The target is a CUB domain of cubilin from Rattus norvegicus.

Target sequence: CGGNYTDTDGELLLPPLSGPFSHSRQCVYLITQAQGEQIVINFTHVELESQMGCSHTYIEVGDHDSLLRKICGNETLFPIRSVSNKVWIRLRIDALVQKASFRADYQVA

Starting minibinder sequence: SSSDIEAARDLLEELKALVAQAEAEAEPDDEPIGFDEEDVEELEEEVENATDENAEEVDRKVFFAYEYVNVKLYEREQRRAARAAQ

Modelled complex:
């Protein structure tokens, strides 16, 4: 899971998984475009279900040191627009996660 | 919070493994990563000394160190591929 993405559009996919695991996991997705570009990210599917709740299983989307969005549970999905040409996506999954999957498309705006 | 410290510890273990692998796989023509095992040790101490008051800051510091190293390793692979294609 995770990776570096430099194409002008692409798909981020976490296939369905569930615990128990020996420890929690983190997946980091880094999107970088040409200077002056902005990035739009559209989560088309998110399923995050954990007994430990949103403090331990979540997605964060950010731009440099700014958090743009935190996603947990089965939330209504909205497009996210970056300010800069770089976006990071952090997925944290606790060891006892019951459901974890997501799909997102990104493109240069 | 204790959740932020736990997240920092988990990612620190990933970072330690990543840095160790990066050093083991380094080739003479590679640019230095700019983050080595000594830097990991310093960051590990900060995580060990973290409190509820600075937990979020420490978690962010570990996360951005992990991001930095990942970007540098990605750039290393791109440069290696470019040289191999010549």
């Amino acid at each position: 899971c995770g990776g570096n993405y430099t194409d002008t559009d692409g798909e981020l996919l976490l296939p369905p998984l569930s615990g128990p695991f020996s420890h929690s996991r983190q997946c980091v997705y880094l999107i970088t475009q040409a200077q002056g570009e902005q990035i739009v990210i559209n989560f088309t599917h998110v399923e995050l279900e954990s007994q430990m709740g949103c403090s331990h299983t979540y997605i964060e989307v950010g731009d440099h040191d700014s958090l743009l969005r935190k996603i947990c549970g089965n939330e209504t999905l909205f497009p996210i627009r970056s300010v800069s040409n770089k976006v990071w996506i952090r997925l944290r999954i606790d060891a006892l996660v019951q459901k974890a999957s997501f799909r997102a498309d990104y493109q240069v705006a | 919070s204790s959740s932020d410290i736990e997240a920092a510890r988990d990612l620190l273990e990933e970072l330690k493994a990543l840095v160790a692998q990066a050093e083991a796989e380094a080739e003479p023509d590679d640019e230095p990563i700019g983050f080595d095992e000594e830097d990991v040790e310093e960051l590990e101490e900060e995580v060990e000394n973290a409190t509820d008051e600075n937990a979020e800051e420490v978690d962010r510091k570990v996360f951005f160190a992990y991001e930095y190293v990942n970007v540098k390793l990605y750039e290393r692979e791109q440069r290696r591929a470019a040289r191999a294609a010549q």

All structures and effects on binding described here are computed predictions, not measurements.

## Mutant 1: Y74N

Y74N lowers predicted affinity relative to the starting design. Binder Tyr74, in helix 3, rests against target Asn4 and Thr6, whereas the mutant cannot be placed on the target with confidence. Asparagine is shorter and more polar, and probably offers too little nonpolar surface to cover this patch. The starting design is kept.

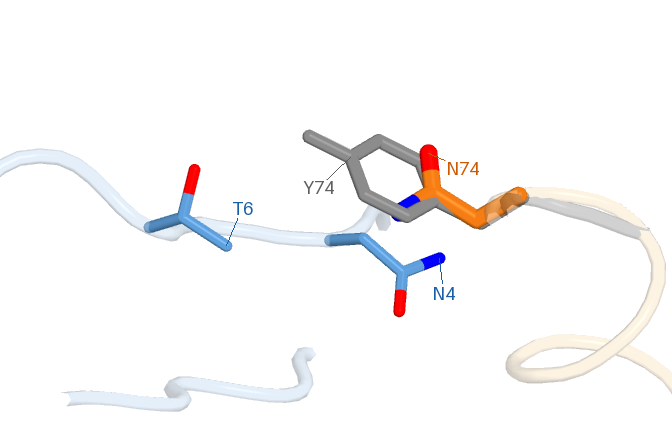
Y74N overlaid on the earlier design's pose, with the old side chain in gray, the new one in orange and target Asn4 and Thr6 in blue. Dashes in these pictures mark polar contacts in a single prediction; some don't hold up in repeat predictions, and the text doesn't count them.

## Mutant 2: R60A

The R60A mutant is predicted to bind more weakly and is set aside. In the starting design, Arg60 of binder helix 3 forms a salt bridge with target Glu60 while lying near the like charge of target Arg90. No reliable bound structure emerges with alanine. Losing the long, charged side chain apparently costs more than any relief from repulsion returns.

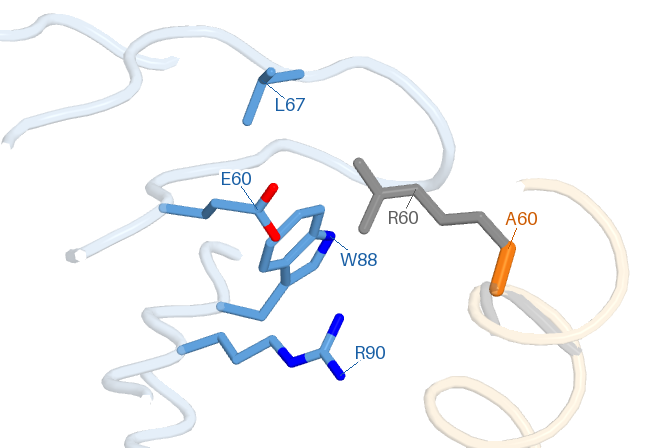
R60A superimposed on the earlier pose, with target Glu60, Leu67, Trp88 and Arg90.

## Mutant 3: D59P

D59P is predicted to impair binding, so aspartate stays. Binder Asp59, in helix 3, pairs with the positive charge of target Arg90. The mutant's contacts are uncertain, but proline cannot form that salt bridge. It also lacks the backbone amide hydrogen used in helical hydrogen bonding, so both lost charge and local distortion could contribute.

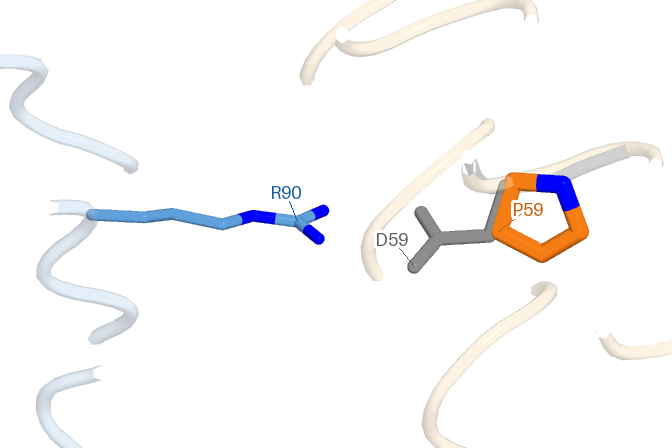
D59P placed on the earlier pose, beside target Arg90.

## Mutant 4: F64I and Y66W

Together, F64I and Y66W give a predicted loss, and neither is retained. On binder helix 3, Phe64 lies against target His64, Asp65 and Trp88, and Tyr66 meets target Val28. The double mutant has no dependable placement. Isoleucine may cover less surface than the phenyl ring, or tryptophan may be too bulky for its site, but the two effects cannot be separated.

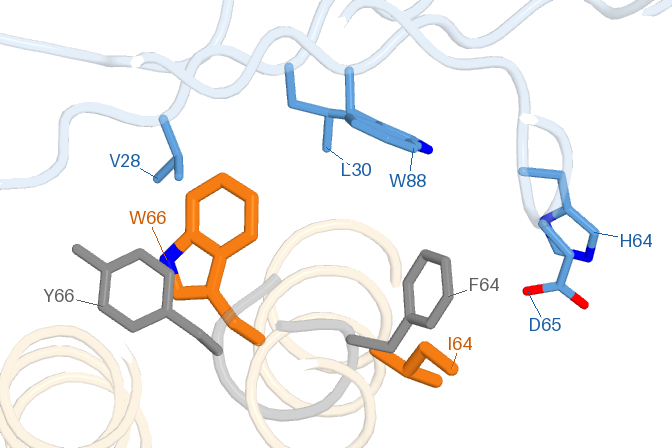
F64I and Y66W with target Val28, Leu30, His64, Asp65 and Trp88.

## Mutant 5: F63E

With F63E, the design is expected to be a weaker binder. Binder Phe63, in helix 3, covers target Val28, Trp88 and Arg90, all on strands. Although glutamate could in principle pair with the arginine, no convincing complex is predicted. This patch probably favors a nonpolar partner, since burying a carboxylate strips it of water. The starting design remains the best so far.

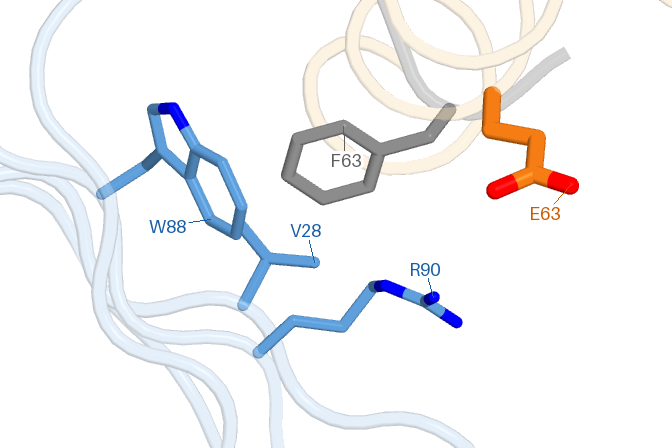
F63E with target Val28, Trp88 and Arg90.

## Mutant 6: S2L and F63I

Combining S2L and F63I makes predicted affinity much higher. Binder position 2, in helix 1, has no persistent target contact as either serine or leucine. Binder Ile63 keeps the packing against target Trp88 and Arg90 but gives up target Val28.

Contacts also shift elsewhere. Binder Tyr66 reaches target Leu30, and binder Asp4 and Asp59 come near the like charge of target Glu60. Binder Glu6 loses its hydrogen bond to target His56 and its salt bridge with target Arg92, which also loses a hydrogen bond to the backbone of binder Ser3. The smaller hydrophobic residue at position 63 may let the helices settle more favorably, though this mutant alone cannot assign the gain to either change. Both are carried forward in the new best design so far.

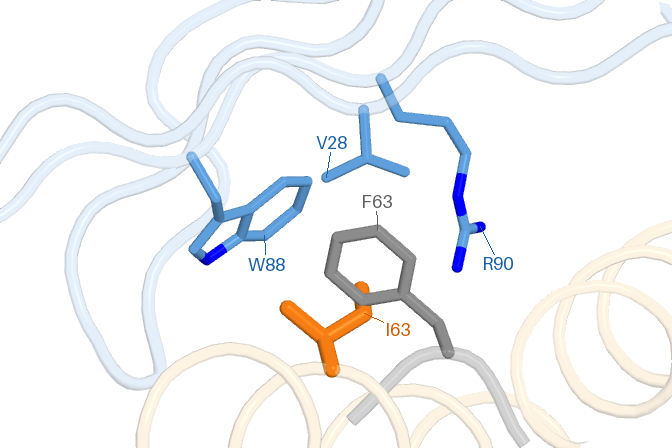
F63I with target Val28, Trp88 and Arg90.

## Mutant 7: D10L and L11T

The pair D10L and L11T produces a large predicted loss and is dropped. Both positions lie in binder helix 1. In the best design so far, Asp10 forms a salt bridge with target Arg92, and Leu11 grazes target Gln26, Val28 and Arg90. The mutant's binding geometry is unresolved. Removal of the charge pair is a plausible cause, but so is replacing leucine with threonine, which suits helices less well.

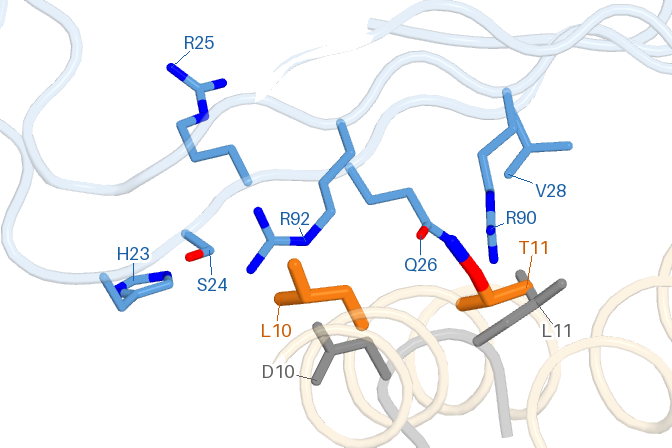
D10L and L11T with nearby target residues, including Ser24, Gln26, Val28, Arg90 and Arg92.

## Mutant 8: D59N

Predicted affinity is much lower with D59N, which is not kept. Binder Asp59 is salt-bridged to target Arg90 but also close to the negative charge of target Glu60. Asparagine preserves the size while removing both attraction and repulsion, and leaves no well-defined complex. Taken with D59P, this suggests that the charge pairing matters more than the nearby repulsion.

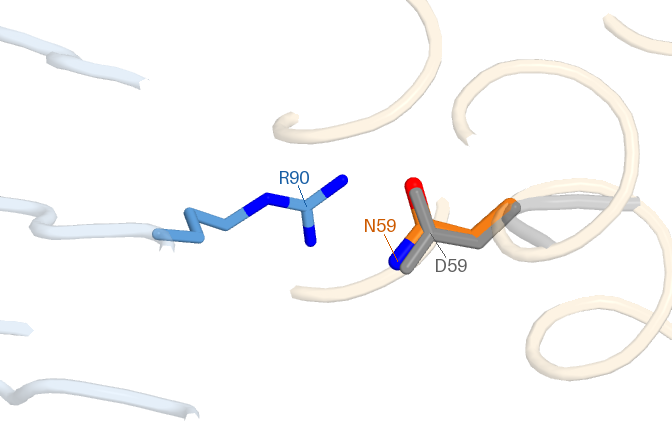
D59N overlaid on the earlier pose, with target Arg90.

## Mutant 9: R60Y

The R60Y mutant is predicted to bind far more weakly, and arginine is retained. In the best design so far, binder Arg60 makes only glancing contact with target Asp65, Leu67 and Trp88, and the tyrosine version cannot be positioned reliably. Such light contacts do not explain so large an effect. As alanine also fares worse, the position may need positive charge or flexible reach.

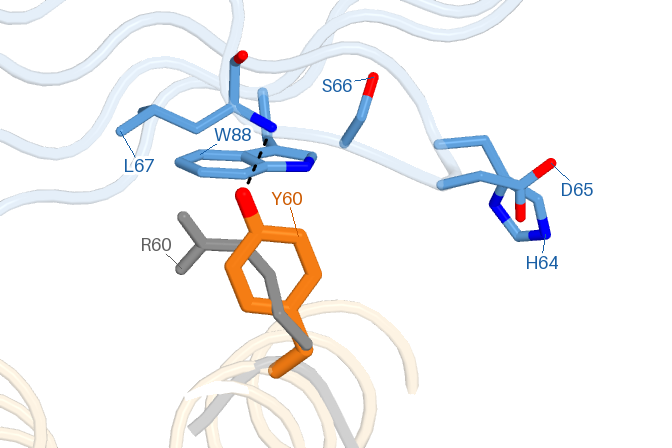
R60Y with target His64, Asp65, Ser66, Leu67 and Trp88.

## Mutant 10: Y66F

Y66F is predicted to impair binding severely. Binder Tyr66 sits against the hydrophobic side chains of target Val28 and Leu30. Phenylalanine keeps the ring and removes only the hydroxyl, yet the mutant has no trustworthy bound arrangement. No hydrogen bond from that hydroxyl to the target is seen, so the contacts leave the loss unexplained. Tyrosine stays.

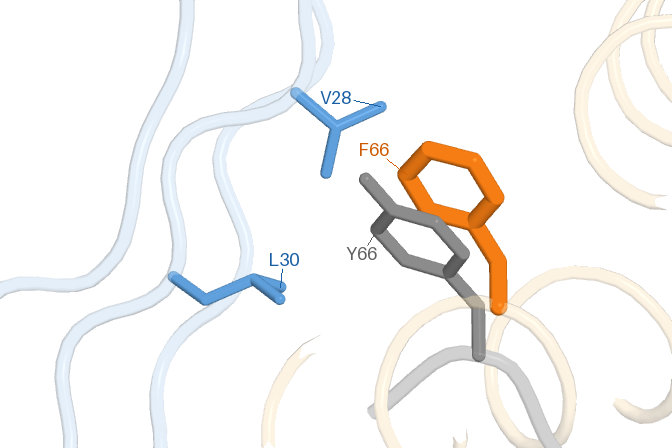
Y66F with target Val28 and Leu30.

## Mutant 11: L11Q

L11Q yields what is expected to be a much weaker binder, and is discarded. Binder Leu11 only brushes target Gln26, Val28 and Arg90, and where glutamine would sit is uncertain. Direct contact hardly accounts for the size of the loss. Leucine may instead support the binder's own helical packing, which would also fit the result for the mutant containing L11T.

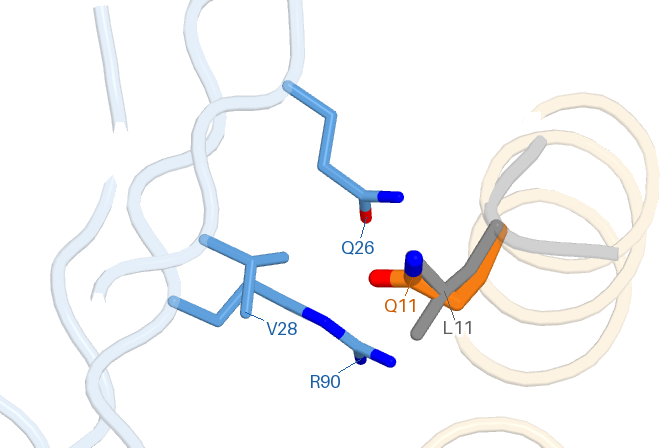
L11Q superimposed on the earlier pose, with target Gln26, Val28 and Arg90.

## Mutant 12: F64Y

The F64Y mutant is predicted to bind more tightly and becomes the best design so far. Binder Phe64 contacts the target loop residues His64 and Asp65. Tyrosine keeps only the histidine contact, while binder Arg60 now lies against target Asp65. A ring with a polar tip may suit this polar loop better, although no new hydrogen bond appears.

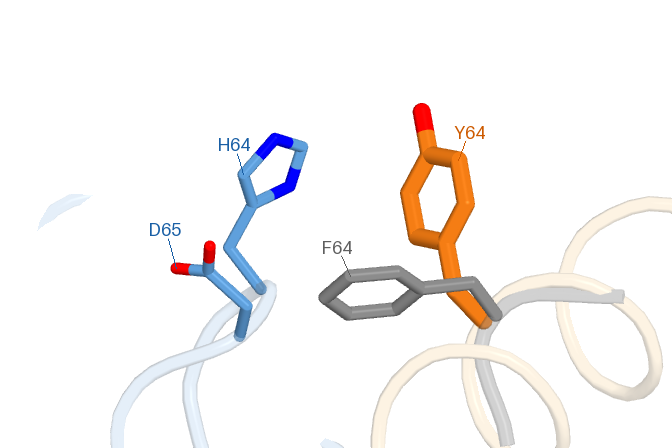
F64Y with target His64 and Asp65.

## Mutant 13: I63F

I63F brings a large predicted loss, so isoleucine is kept. Binder Ile63 fits against target Trp88 and Arg90, and restoring phenylalanine leaves the binder without a clear position on the target. Because binder Leu2 is still present, this reversal isolates position 63 and supports F63I as a major source of the gain in mutant 6. The ring is probably too bulky for the present arrangement.

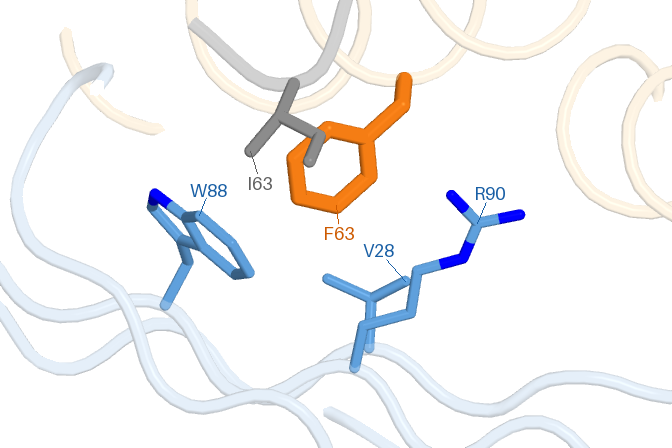
I63F with target Val28, Trp88 and Arg90.

## Mutant 14: Y74I

Y74I is predicted to improve binding and is carried forward. Binder Tyr74 both touches and hydrogen-bonds to target Thr6, whereas isoleucine gives up those interactions and rests against target Asn4. The hydrogen bond therefore seems dispensable. Alongside Y74N, the result suggests that nonpolar packing matters here and that a compact aliphatic side chain supplies it better than the ring.

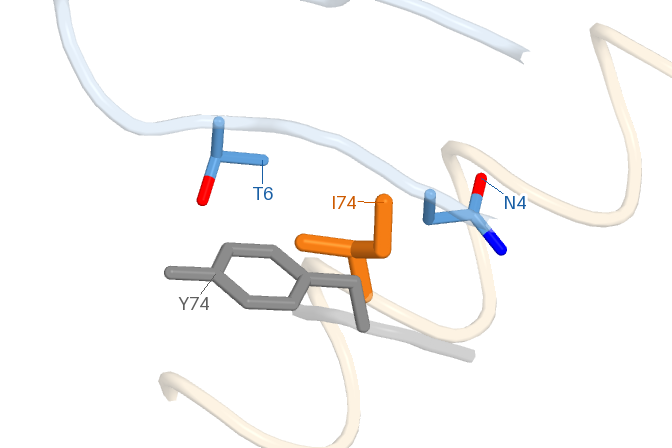
Y74I with target Asn4 and Thr6.

## Mutant 15: I63T

With I63T, predicted affinity is far lower, and the change is not adopted. Threonine shares isoleucine's branched shape but is smaller and carries a hydroxyl. The packing of binder Ile63 against target Trp88 and Arg90 gives way to a poorly determined complex. With glutamate and phenylalanine also disfavored, the site appears to select for both hydrophobicity and intermediate size.

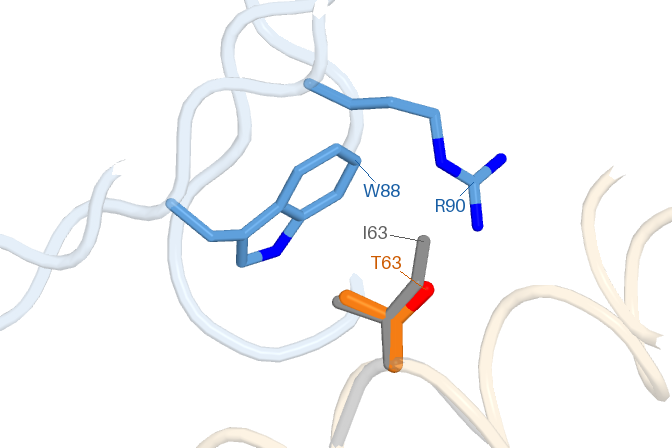
I63T placed on the earlier pose, with target Trp88 and Arg90.

## Mutant 16: N70H

N70H is expected to make a weaker binder, so asparagine remains. Binder Asn70, in helix 3, hydrogen-bonds to target Asn4 and lies against both that residue and target Leu30. Histidine makes the same contacts, so these do not explain the difference. Its larger, more rigid ring may simply fit the space less comfortably.

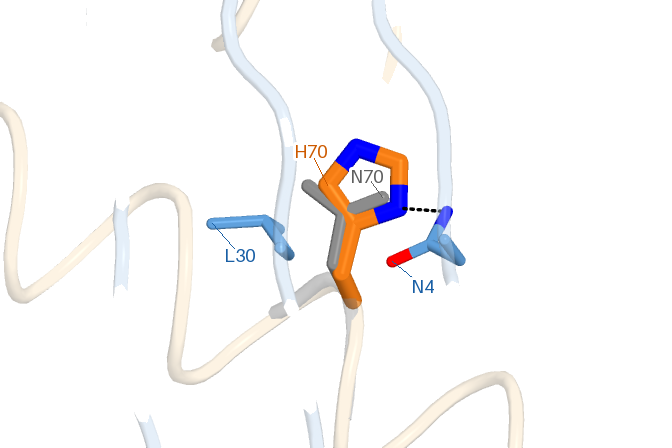
N70H with target Asn4 and Leu30.

## Mutant 17: E14R and I74N

The mutant carrying E14R and I74N is predicted to bind much more weakly, and neither change is kept. In binder helix 1, Glu14 scarcely reaches target Gln26, whereas Arg14 lies against it and hydrogen-bonds to its backbone. At binder position 74, asparagine retains only a marginal contact with target Asn4.

Elsewhere, binder Asp10 trades its salt bridge with target Arg92 for a hydrogen bond to target Gln26. The backbone of binder Ser3 regains its hydrogen bond to target Arg92, and binder Asp4 is no longer near target Glu60. Lost packing and the lost salt bridge may outweigh the added hydrogen bonds. That reading agrees with Y74N, but neither change is isolated here.

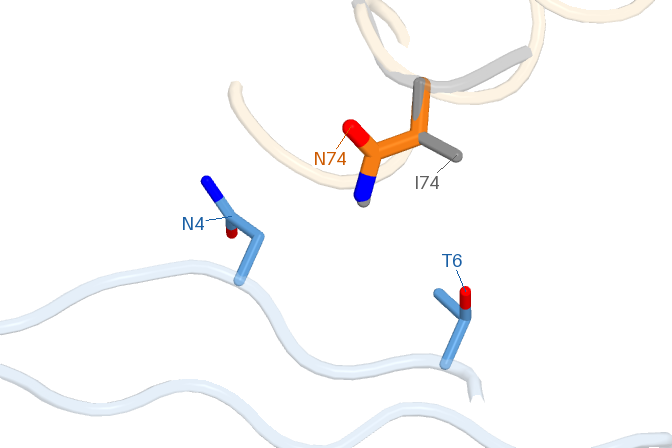
I74N with target Asn4 and Thr6.

## The overall best design

The best design is mutant 14, which carries S2L, F63I, F64Y and Y74I. Its predicted affinity is much higher than that of the starting design, and its interface is modelled with confidence.

Final sequence: SLSDIEAARDLLEELKALVAQAEAEAEPDDEPIGFDEEDVEELEEEVENATDENAEEVDRKVIYAYEYVNVKLIEREQRRAARAAQ

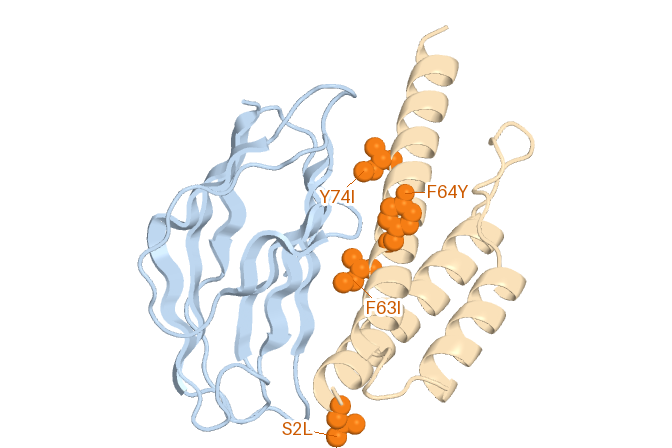
The whole final complex, with the target in pale blue, the binder in pale orange and the side chains that differ from the start as orange spheres.

## What the target favors

The predictions favor a binder whose helix 3 packs across the target's strands. The clearest preference is at binder position 63, where isoleucine, a medium-sized aliphatic residue, meets target Trp88 and Arg90. Isoleucine is also preferred at position 74, against target Asn4. Tyrosine is favored over phenylalanine at position 64, beside target His64, and at position 66, over target Val28 and Leu30. Asparagine does better than histidine at position 70, where it hydrogen-bonds to target Asn4.

Charged residues flank this packing. The predictions support keeping binder Asp59 opposite target Arg90, and binder Arg60, which in the final model rests against target Trp88. In helix 1, binder Leu11 matters despite its slight contact. Binder Asp10 pairs with target Arg92, although its contribution, like that of binder Leu2, is never tested alone.

The changes to avoid, according to these predictions, are removing the charge at binder position 59 or 60, placing polar side chains at 11 or 63 or asparagine at 74, and enlarging position 63 to an aromatic ring. Overall, well-sized nonpolar side chains and preserved charge pairs with the target's arginines appear to count for more than additional hydrogen bonds.